# Side-chain changes in a minibinder for a bacterial peptidyl-prolyl cis-trans isomerase

The site on this bacterial peptidyl-prolyl cis-trans isomerase mixes aromatic and aliphatic side chains with charged and polar ones. A binder must cover the oily surface without stranding polar groups away from water or a partner.

Target sequence: MRSNHLFTQLLLILCSTFMVNTAFAAETKALIKTNLGDIMVELYPEQAPLSVANFINYVERDFYSGIIFHRVIPGFMAQTGGFNENLEKQISGKPVINEANNGLSNERGTLALARTNNPNSATSQFFINLKNNNFLNRSGSSPLQAGYAVFGRVVAGMDVVDKIAKQPTGKKKYYSDVPLTNIVIESITMLK

Starting binder, a helical protein of 64 residues: DEEKLLMMIFILDNALQEGLLDIEVNEEIAEKIKELGKKYPKLSKKVKEVLEMFEDFKKFKGFI

Folding the sequences together gives this model.
């Protein structure tokens, strides 16, 4: 009787854990509200589980509210997630392992994690591809070949992303390609 | 090719934002940017900007 209870509890815990994990593998969406409009994205927890979990952790801590698009290069990408409206770099958490070997390509409208020349250095910053940037895909094991990990895509509001891409940019402080009028993330929320 | 140069500029600029963890690797990238930059004059402004920022960063951090 006691061993049957323990086996039943162990089986229920395993089933609950499995159901929770499969629910996270279902369709996962977030709404990025900006002062130029809303951008809805779909995340890829099956292909980029660590990158998606990392992004969701920042979203759930309200990390992105007041963060700007600090680097926008028309015909290439729009980058955000690191700087407030005063171009002050925000303190971020532990880096995430590079998941660029996940079979996803840096195509127009995809989201990928920004990072340094160290492939495993991404934290809070991400960019939206404005065109097919296949040269950012993994092509080998060296740092220059390691690629940028796609973890989602825009499913609505690509017109807002294109509006962001058309904003005038210039040099501010020590940074290039900075929108002259701040483009601010007002919030990012997970959709249920 | 032009896309490879753009990628190297992107890498070096991102490294500068994060405070450069490996100066020797970033020097190698900067040299490749100089070499490829001669072939793609449409990117010459971005090449000049990122290389100047890299030199300024090295002076600020005491590497040169």
């Amino acid at each position: 009787m006691r061993s049957n209870h323990l086996f039943t509890q162990l089986l229920l815990i395993l089933c609950s854990t499995f159901m929770v994990n499969t629910a996270f593998a279902a369709e996962t969406k977030a709404l990025i509200k900006t002062n130029l409009g809303d951008i809805m994205v779909e995340l890829y927890p099956e292909q980029a589980p660590l990158s998606v979990a990392n992004f969701i952790n920042y979203v759930e801590r309200d990390f992105y509210s007041g963060i700007i698009f600090h680097r926008v290069i028309p015909g290439f990408m729009a980058q955000t997630g690191g700087f407030n409206e005063n171009l002050e770099k925000q303190i971020s958490g532990k880096p995430v392992i590079n998941e660029a070997n996940n079979g996803l390509s840096n195509e127009r409208g995809t989201l990928a994690l920004a990072r340094t020349n160290n492939p495993n250095s991404a934290t809070s910053q991400f960019f939206i591809n404005l065109k097919n940037n296949n040269f950012l895909n993994r092509s080998g094991s060296s740092p220059l070949q390691a690629g940028y990990a796609v973890f989602g895509r825009v499913v609505a509001g690509m017109d807002v992303v294109d509006k962001i891409a058309k904003q005038p940019t210039g040099k501010k402080k020590y940074y290039s390609d900075v929108p002259l009028t701040n483009i601010v993330i007002e919030s990012i929320t997970m959709l249920k | 090719d032009e896309e490879k140069l753009l990628m190297m500029i992107f890498i070096l600029d991102n490294a500068l934002q994060e405070g450069l963890l490996d100066i020797e690797v970033n020097e190698e990238i900067a040299e490749k940017i100089k070499e490829l930059g001669k072939k793609y004059p449409k990117l010459s402004k971005k090449v000049k900007e990122v290389l100047e920022m890299f030199e300024d960063f090295k002076k600020f951090k005491g590497f040169i």

All structures and outcomes here are computed, with each verdict resting on a score of the predicted interface and none on an experiment. Each variant is made from the running best, initially the starting binder, and compared with it. Residues numbered 70 or above are the target's, and the others named are the binder's.

1. What does E3D/F10Y/D22L do to the starting binder? Result: Computed binding goes down. Originally E3 forms a salt bridge with target K131, and F10 nestles among R71, F76, M77, F127 and Y148. The variant cannot be placed reliably, so any penalty from the shorter acid or added hydroxyl is conjecture.

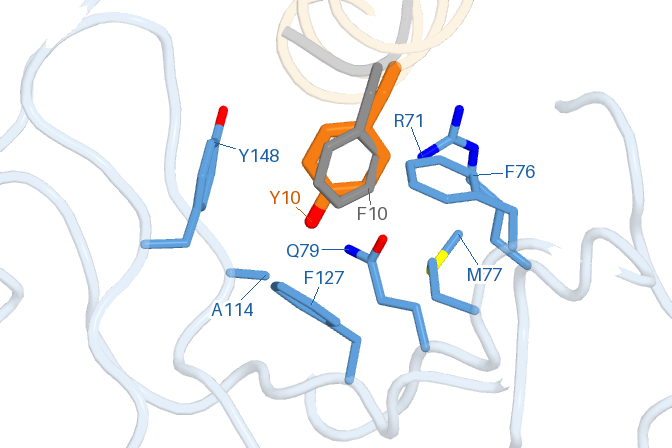
F10Y near target R71, F76, M77 and F127, with the old side chain gray, the new one orange and target residues blue. Only one of the repeated predictions is pictured each time, with dashes for its possible hydrogen bonds; only those that persist from model to model count as bonds in the text.

2. How does M7A/I11V fare? Result: It is inferior by the score. In helix 1, M7 lies against target F135 and L136, and I11 against N117. Trimming both plausibly leaves less surface buried, though the variant's placement is uncertain.

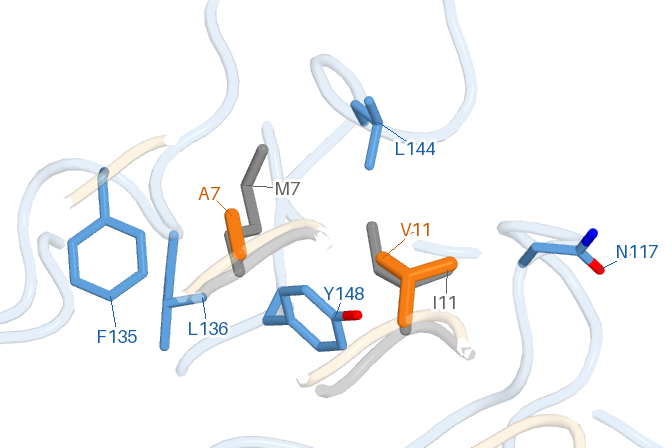
M7A and I11V with target N117, F135 and L136.

3. What follows from F10M/A15L? Result: A weaker binder is expected. Methionine gives up the flat ring that meets the target's aromatic pocket, while leucine adds bulk where A15 grazes target T116. No dependable structure emerges to show which matters.

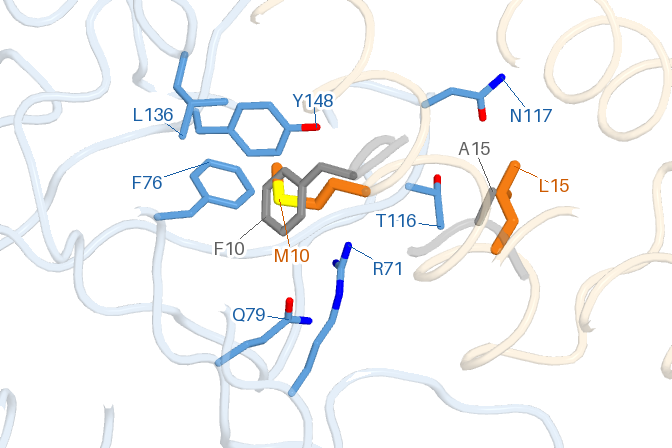
F10M and A15L with target F76, T116 and Y148.

4. How does M8L/L20D compare? Result: Computed binding goes up sharply, and this becomes the running best. Neither original residue has a steady target partner. Now L8 brushes target L144, and D20, in a loop, brushes T116. Binder I29 reaches N117, while F10 and N14 lose contact with R71. These small shifts do not explain so large a gain.

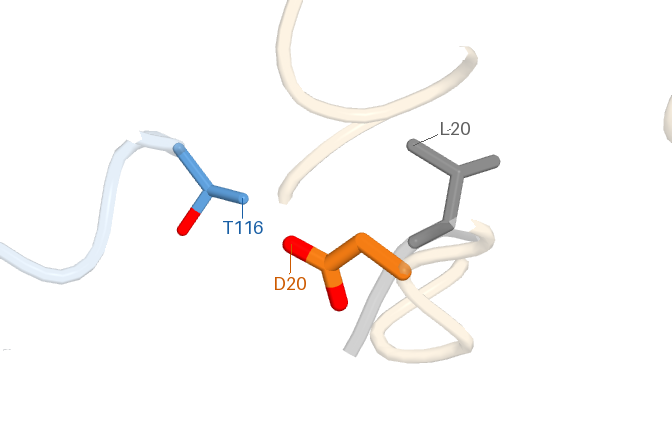
L20D beside target T116.

5. What is the effect of Q17N/K46D? Result: The variant is inferior by the score. N17 keeps glutamine's hydrogen bond to target H70 and its contacts with F83 and Y175. In helix 3, however, K46's salt bridge to target D177 gives way to neighbouring negative charges, making repulsion the likelier cause.

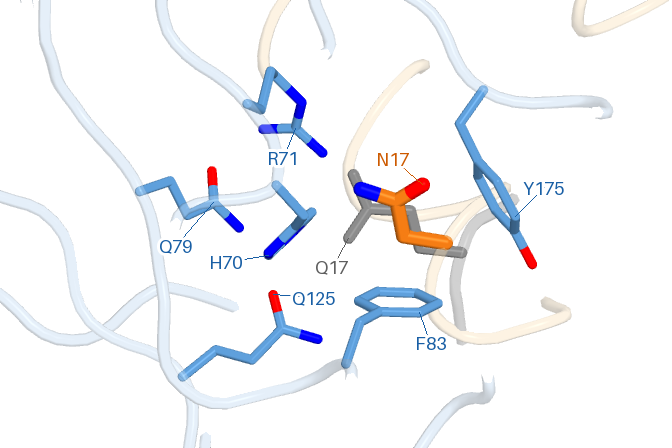
Q17N with target H70, F83 and Y175.

6. Where does M7E/A15R rank? Result: It is expected to be a much weaker binder. Charges replace the methionine resting on target F135 and the small alanine near T116. Burying either could be costly, but the modelled complex is too uncertain to tell.

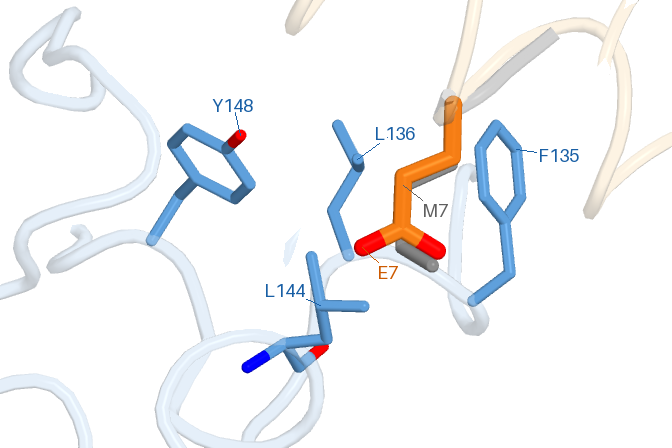
M7E with target F135, L136 and L144.

7. What happens with E3D/D56I? Result: Computed binding falls. D3 still touches target F135 but loses the salt bridge to K131, presumably because aspartate is shorter. I56 reaches target Y174, where D56 had no steady partner, yet the pair of changes is a net loss.

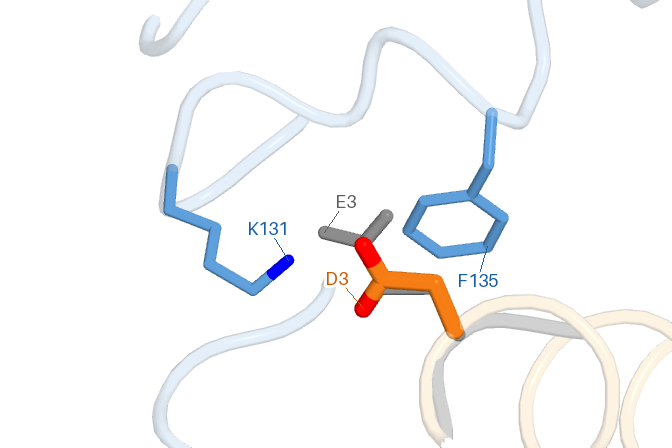
E3D with target K131 and F135.

8. What does F10S/D13F bring? Result: It is far inferior by the score. S10 hydrogen-bonds to target R71 but abandons F76, M77, F127 and Y148. F13 leans on H70, R71 and Y175 at the price of the R71 salt bridge. An emptied pocket and a lost charge pair probably both contribute.

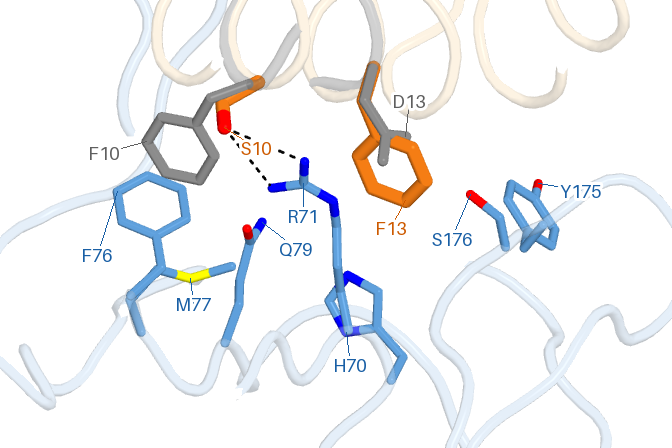
F10S and D13F with target H70, R71, F76 and Y175.

9. How does F10Y/A15M/F60E perform? Result: Computed binding drops steeply. The binder shifts, and Y10 leaves target M77, F127 and Y148, lying against I73 and F76 with a backbone hydrogen bond to R71. M15 meets T116 and N117, while E60 skims Y174. Either the hydroxyl or the bulk at position 15 may displace helix 1.

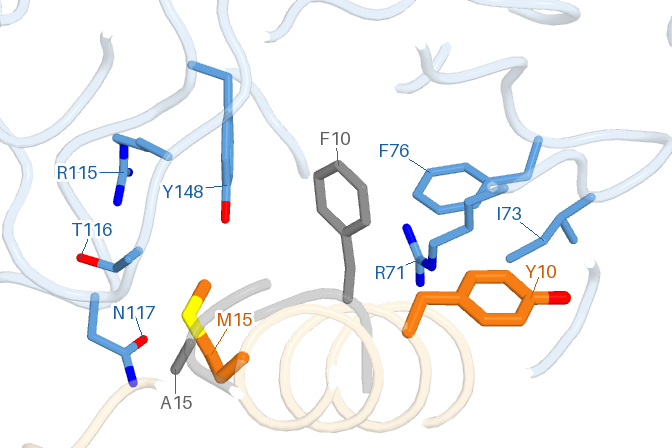
F10Y and A15M with target I73, F76, T116 and N117.

10. What comes of M7Y/E49N? Result: A much weaker binder is expected. A rigid ring replaces the flexible methionine on target F135, and a shorter amide replaces the glutamate that hydrogen-bonds to S176. The ring may fit poorly, although no trustworthy arrangement is predicted.

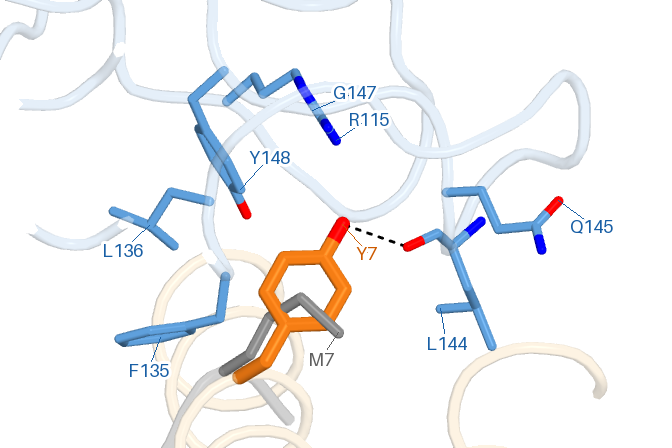
M7Y with target F135, L136 and Y148.

11. Which way does F10H/A15R move computed binding? Result: It goes far down. Histidine is aromatic but smaller and more polar than phenylalanine, which may ill suit target F76, M77 and F127. Arginine also adds bulk near T116. With the binder's position unresolved, neither can be singled out.

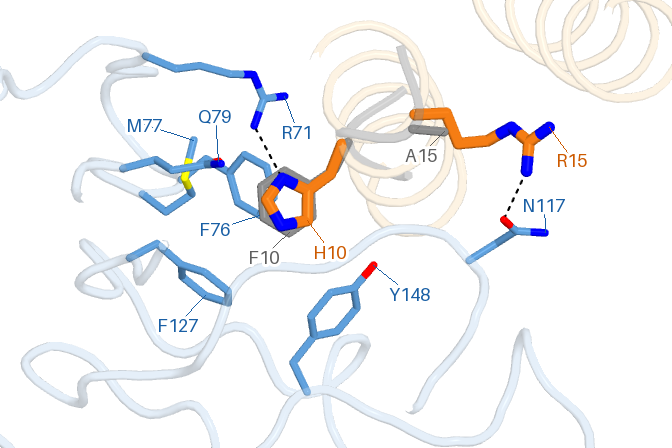
F10H and A15R with target F76, M77, N117 and F127.

12. How does N14M/K46E/M53H rank? Result: It is inferior by the score. Position 14 trades its hydrogen bond to target Q79 for contact with A114 and R115, and position 46 trades the D177 salt bridge for contact with I73. H53 stays against Y174 and Y175 and adds a hydrogen bond to the Y174 backbone. The lost polar pairings seem to outweigh these additions.

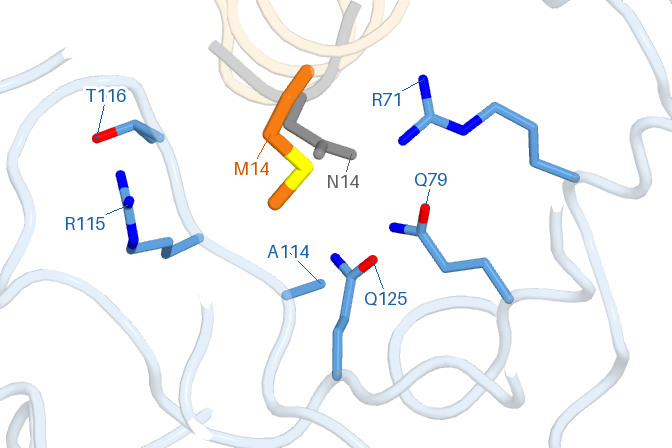
N14M with target Q79, A114 and R115.

13. What happens with D13Q/K46R/M53W? Result: It is superior by the score and becomes the running best. Q13 replaces the salt bridge to target R71 with hydrogen bonds to R71 and D177. R46 retains the D177 salt bridge while also resting against I73 and D177, and W53 sets a broad ring on Y174 and Y175, where methionine lay. Fuller packing by helix 3 may help, but no change is isolated.

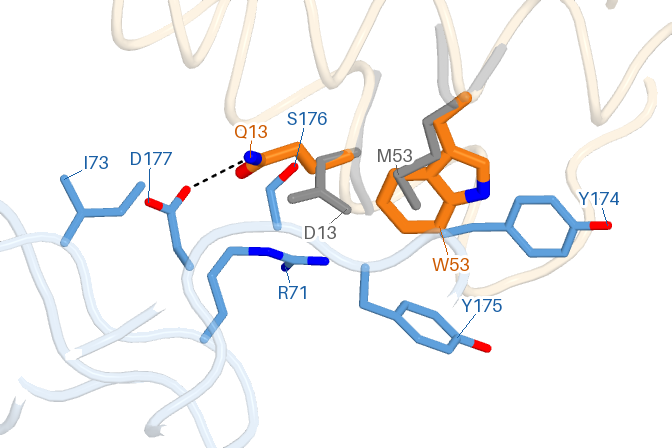
D13Q and M53W with target R71, Y174, Y175 and D177.

14. What does L6V/I11L do? Result: Computed binding goes down. V6 keeps target F76 and adds F135, and L11 still meets N117. Further along, binder Q13 loses its hydrogen bonds to R71 and D177, suggesting that altered side-chain shape changes how helix 1 sits.

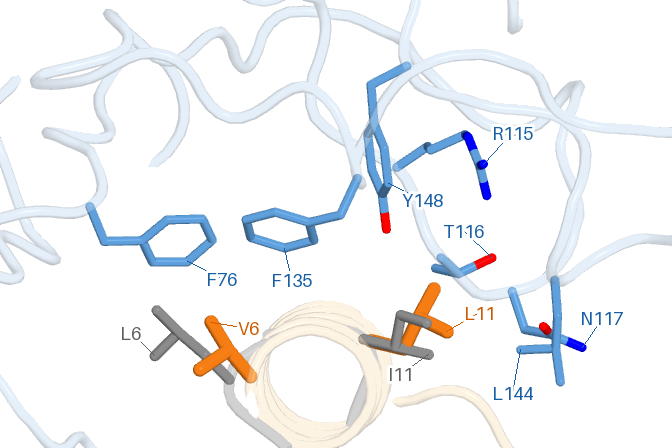
L6V and I11L with target F76, N117 and F135.

15. How does Q13D/N26E fare? Result: A stronger binder is expected, and both changes pass into the running best. D13 exchanges glutamine's hydrogen bonds for the earlier salt bridge to target R71. In helix 2, E26 only grazes N117, where N26 had no steady contact. The restored charge pair is the likelier contributor, though it is not tested alone.

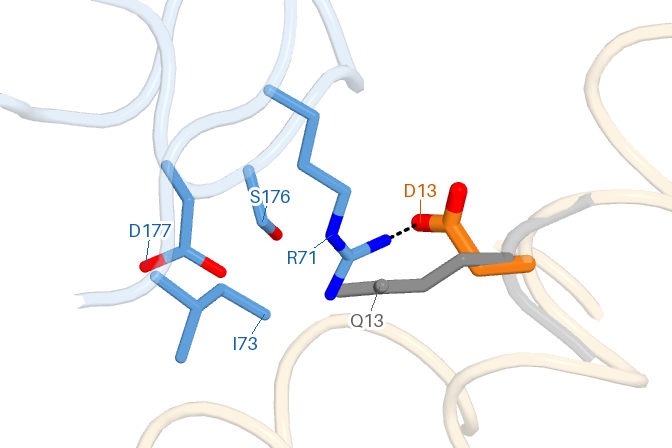
Q13D with target R71 and D177.

16. What is the effect of F10W/I11A/E52S? Result: The variant is far inferior by the score. W10 keeps phenylalanine's partners, adds target R71 and L136, and hydrogen-bonds to Q79. A11 swaps packing against N117 for a backbone hydrogen bond, and S52 loses a light touch on K171. Binder R46 also packs less. Crowding by the larger ring or loss of isoleucine may be responsible, but the contacts do not settle it.

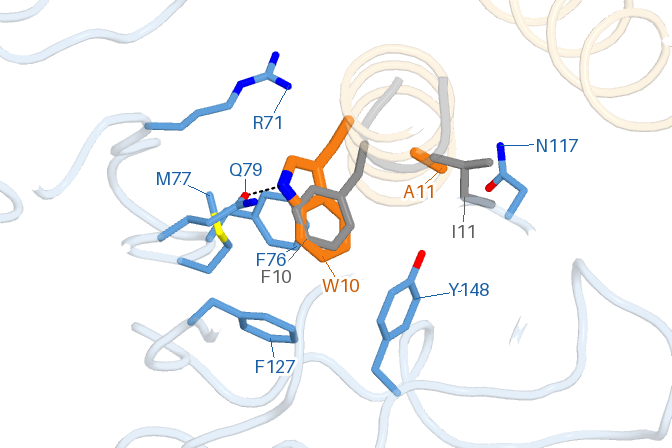
F10W and I11A with target F76, Q79, N117 and F127.

17. What follows from N14W/E18P? Result: Computed binding falls sharply. The changes remove N14's hydrogen bond to target Q79 and the glutamate that pairs with K89 and rests on T116. Tryptophan may crowd the site and proline may distort helix 1, but there is no reliable structure to check.

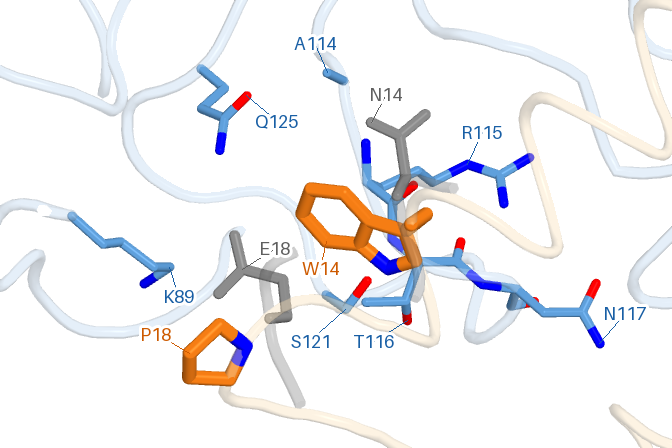
N14W and E18P laid onto the earlier design's pose, with target K89, R115 and T116.

The overall best is variant 15, which carries M8L/L20D/N26E/K46R/M53W. Its interface is predicted with confidence, and it is expected to be a much stronger binder than the start.

Final sequence: DEEKLLMLIFILDNALQEGDLDIEVEEEIAEKIKELGKKYPKLSKRVKEVLEWFEDFKKFKGFI

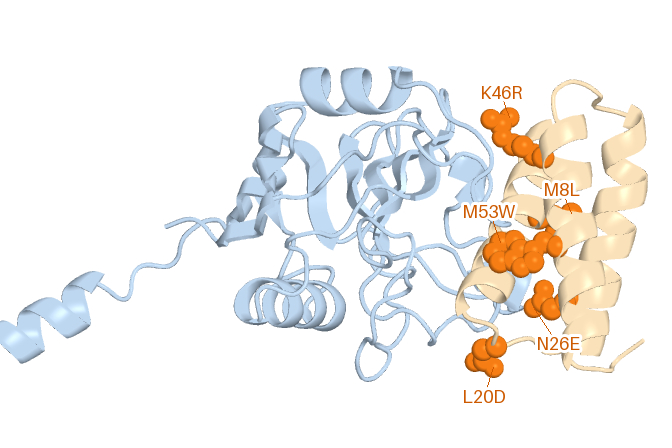
The final complex, with the target pale blue, the binder pale orange and side chains that differ from the start as orange spheres.

For this target, the predictions favor a nonpolar face on helix 1: F10 in the pocket of target F76, M77, F127 and Y148, with L6 on F76, M7 on F135 and L136, and I11 on N117. Around that face they favor glutamate at position 3 near F135 and K131, acids at 13 and 18 for R71 and K89, and amides at 14 and 17 for Q79 and H70. On helix 3 they favor a positive residue at 46 facing D177, a hydrogen-bonding glutamate at 49 for S176, and a broad aromatic at 53 against Y174 and Y175. L8 and D20 are worth keeping together, although their benefit is unexplained.

The predictions disfavor every tested replacement of F10 or M7, larger residues at 14 or 15, and an acid at 46. Each of these comes with other changes, so the individual preferences remain inferences. Added contact alone is a poor guide, especially when it costs a charge pair or a hydrogen bond.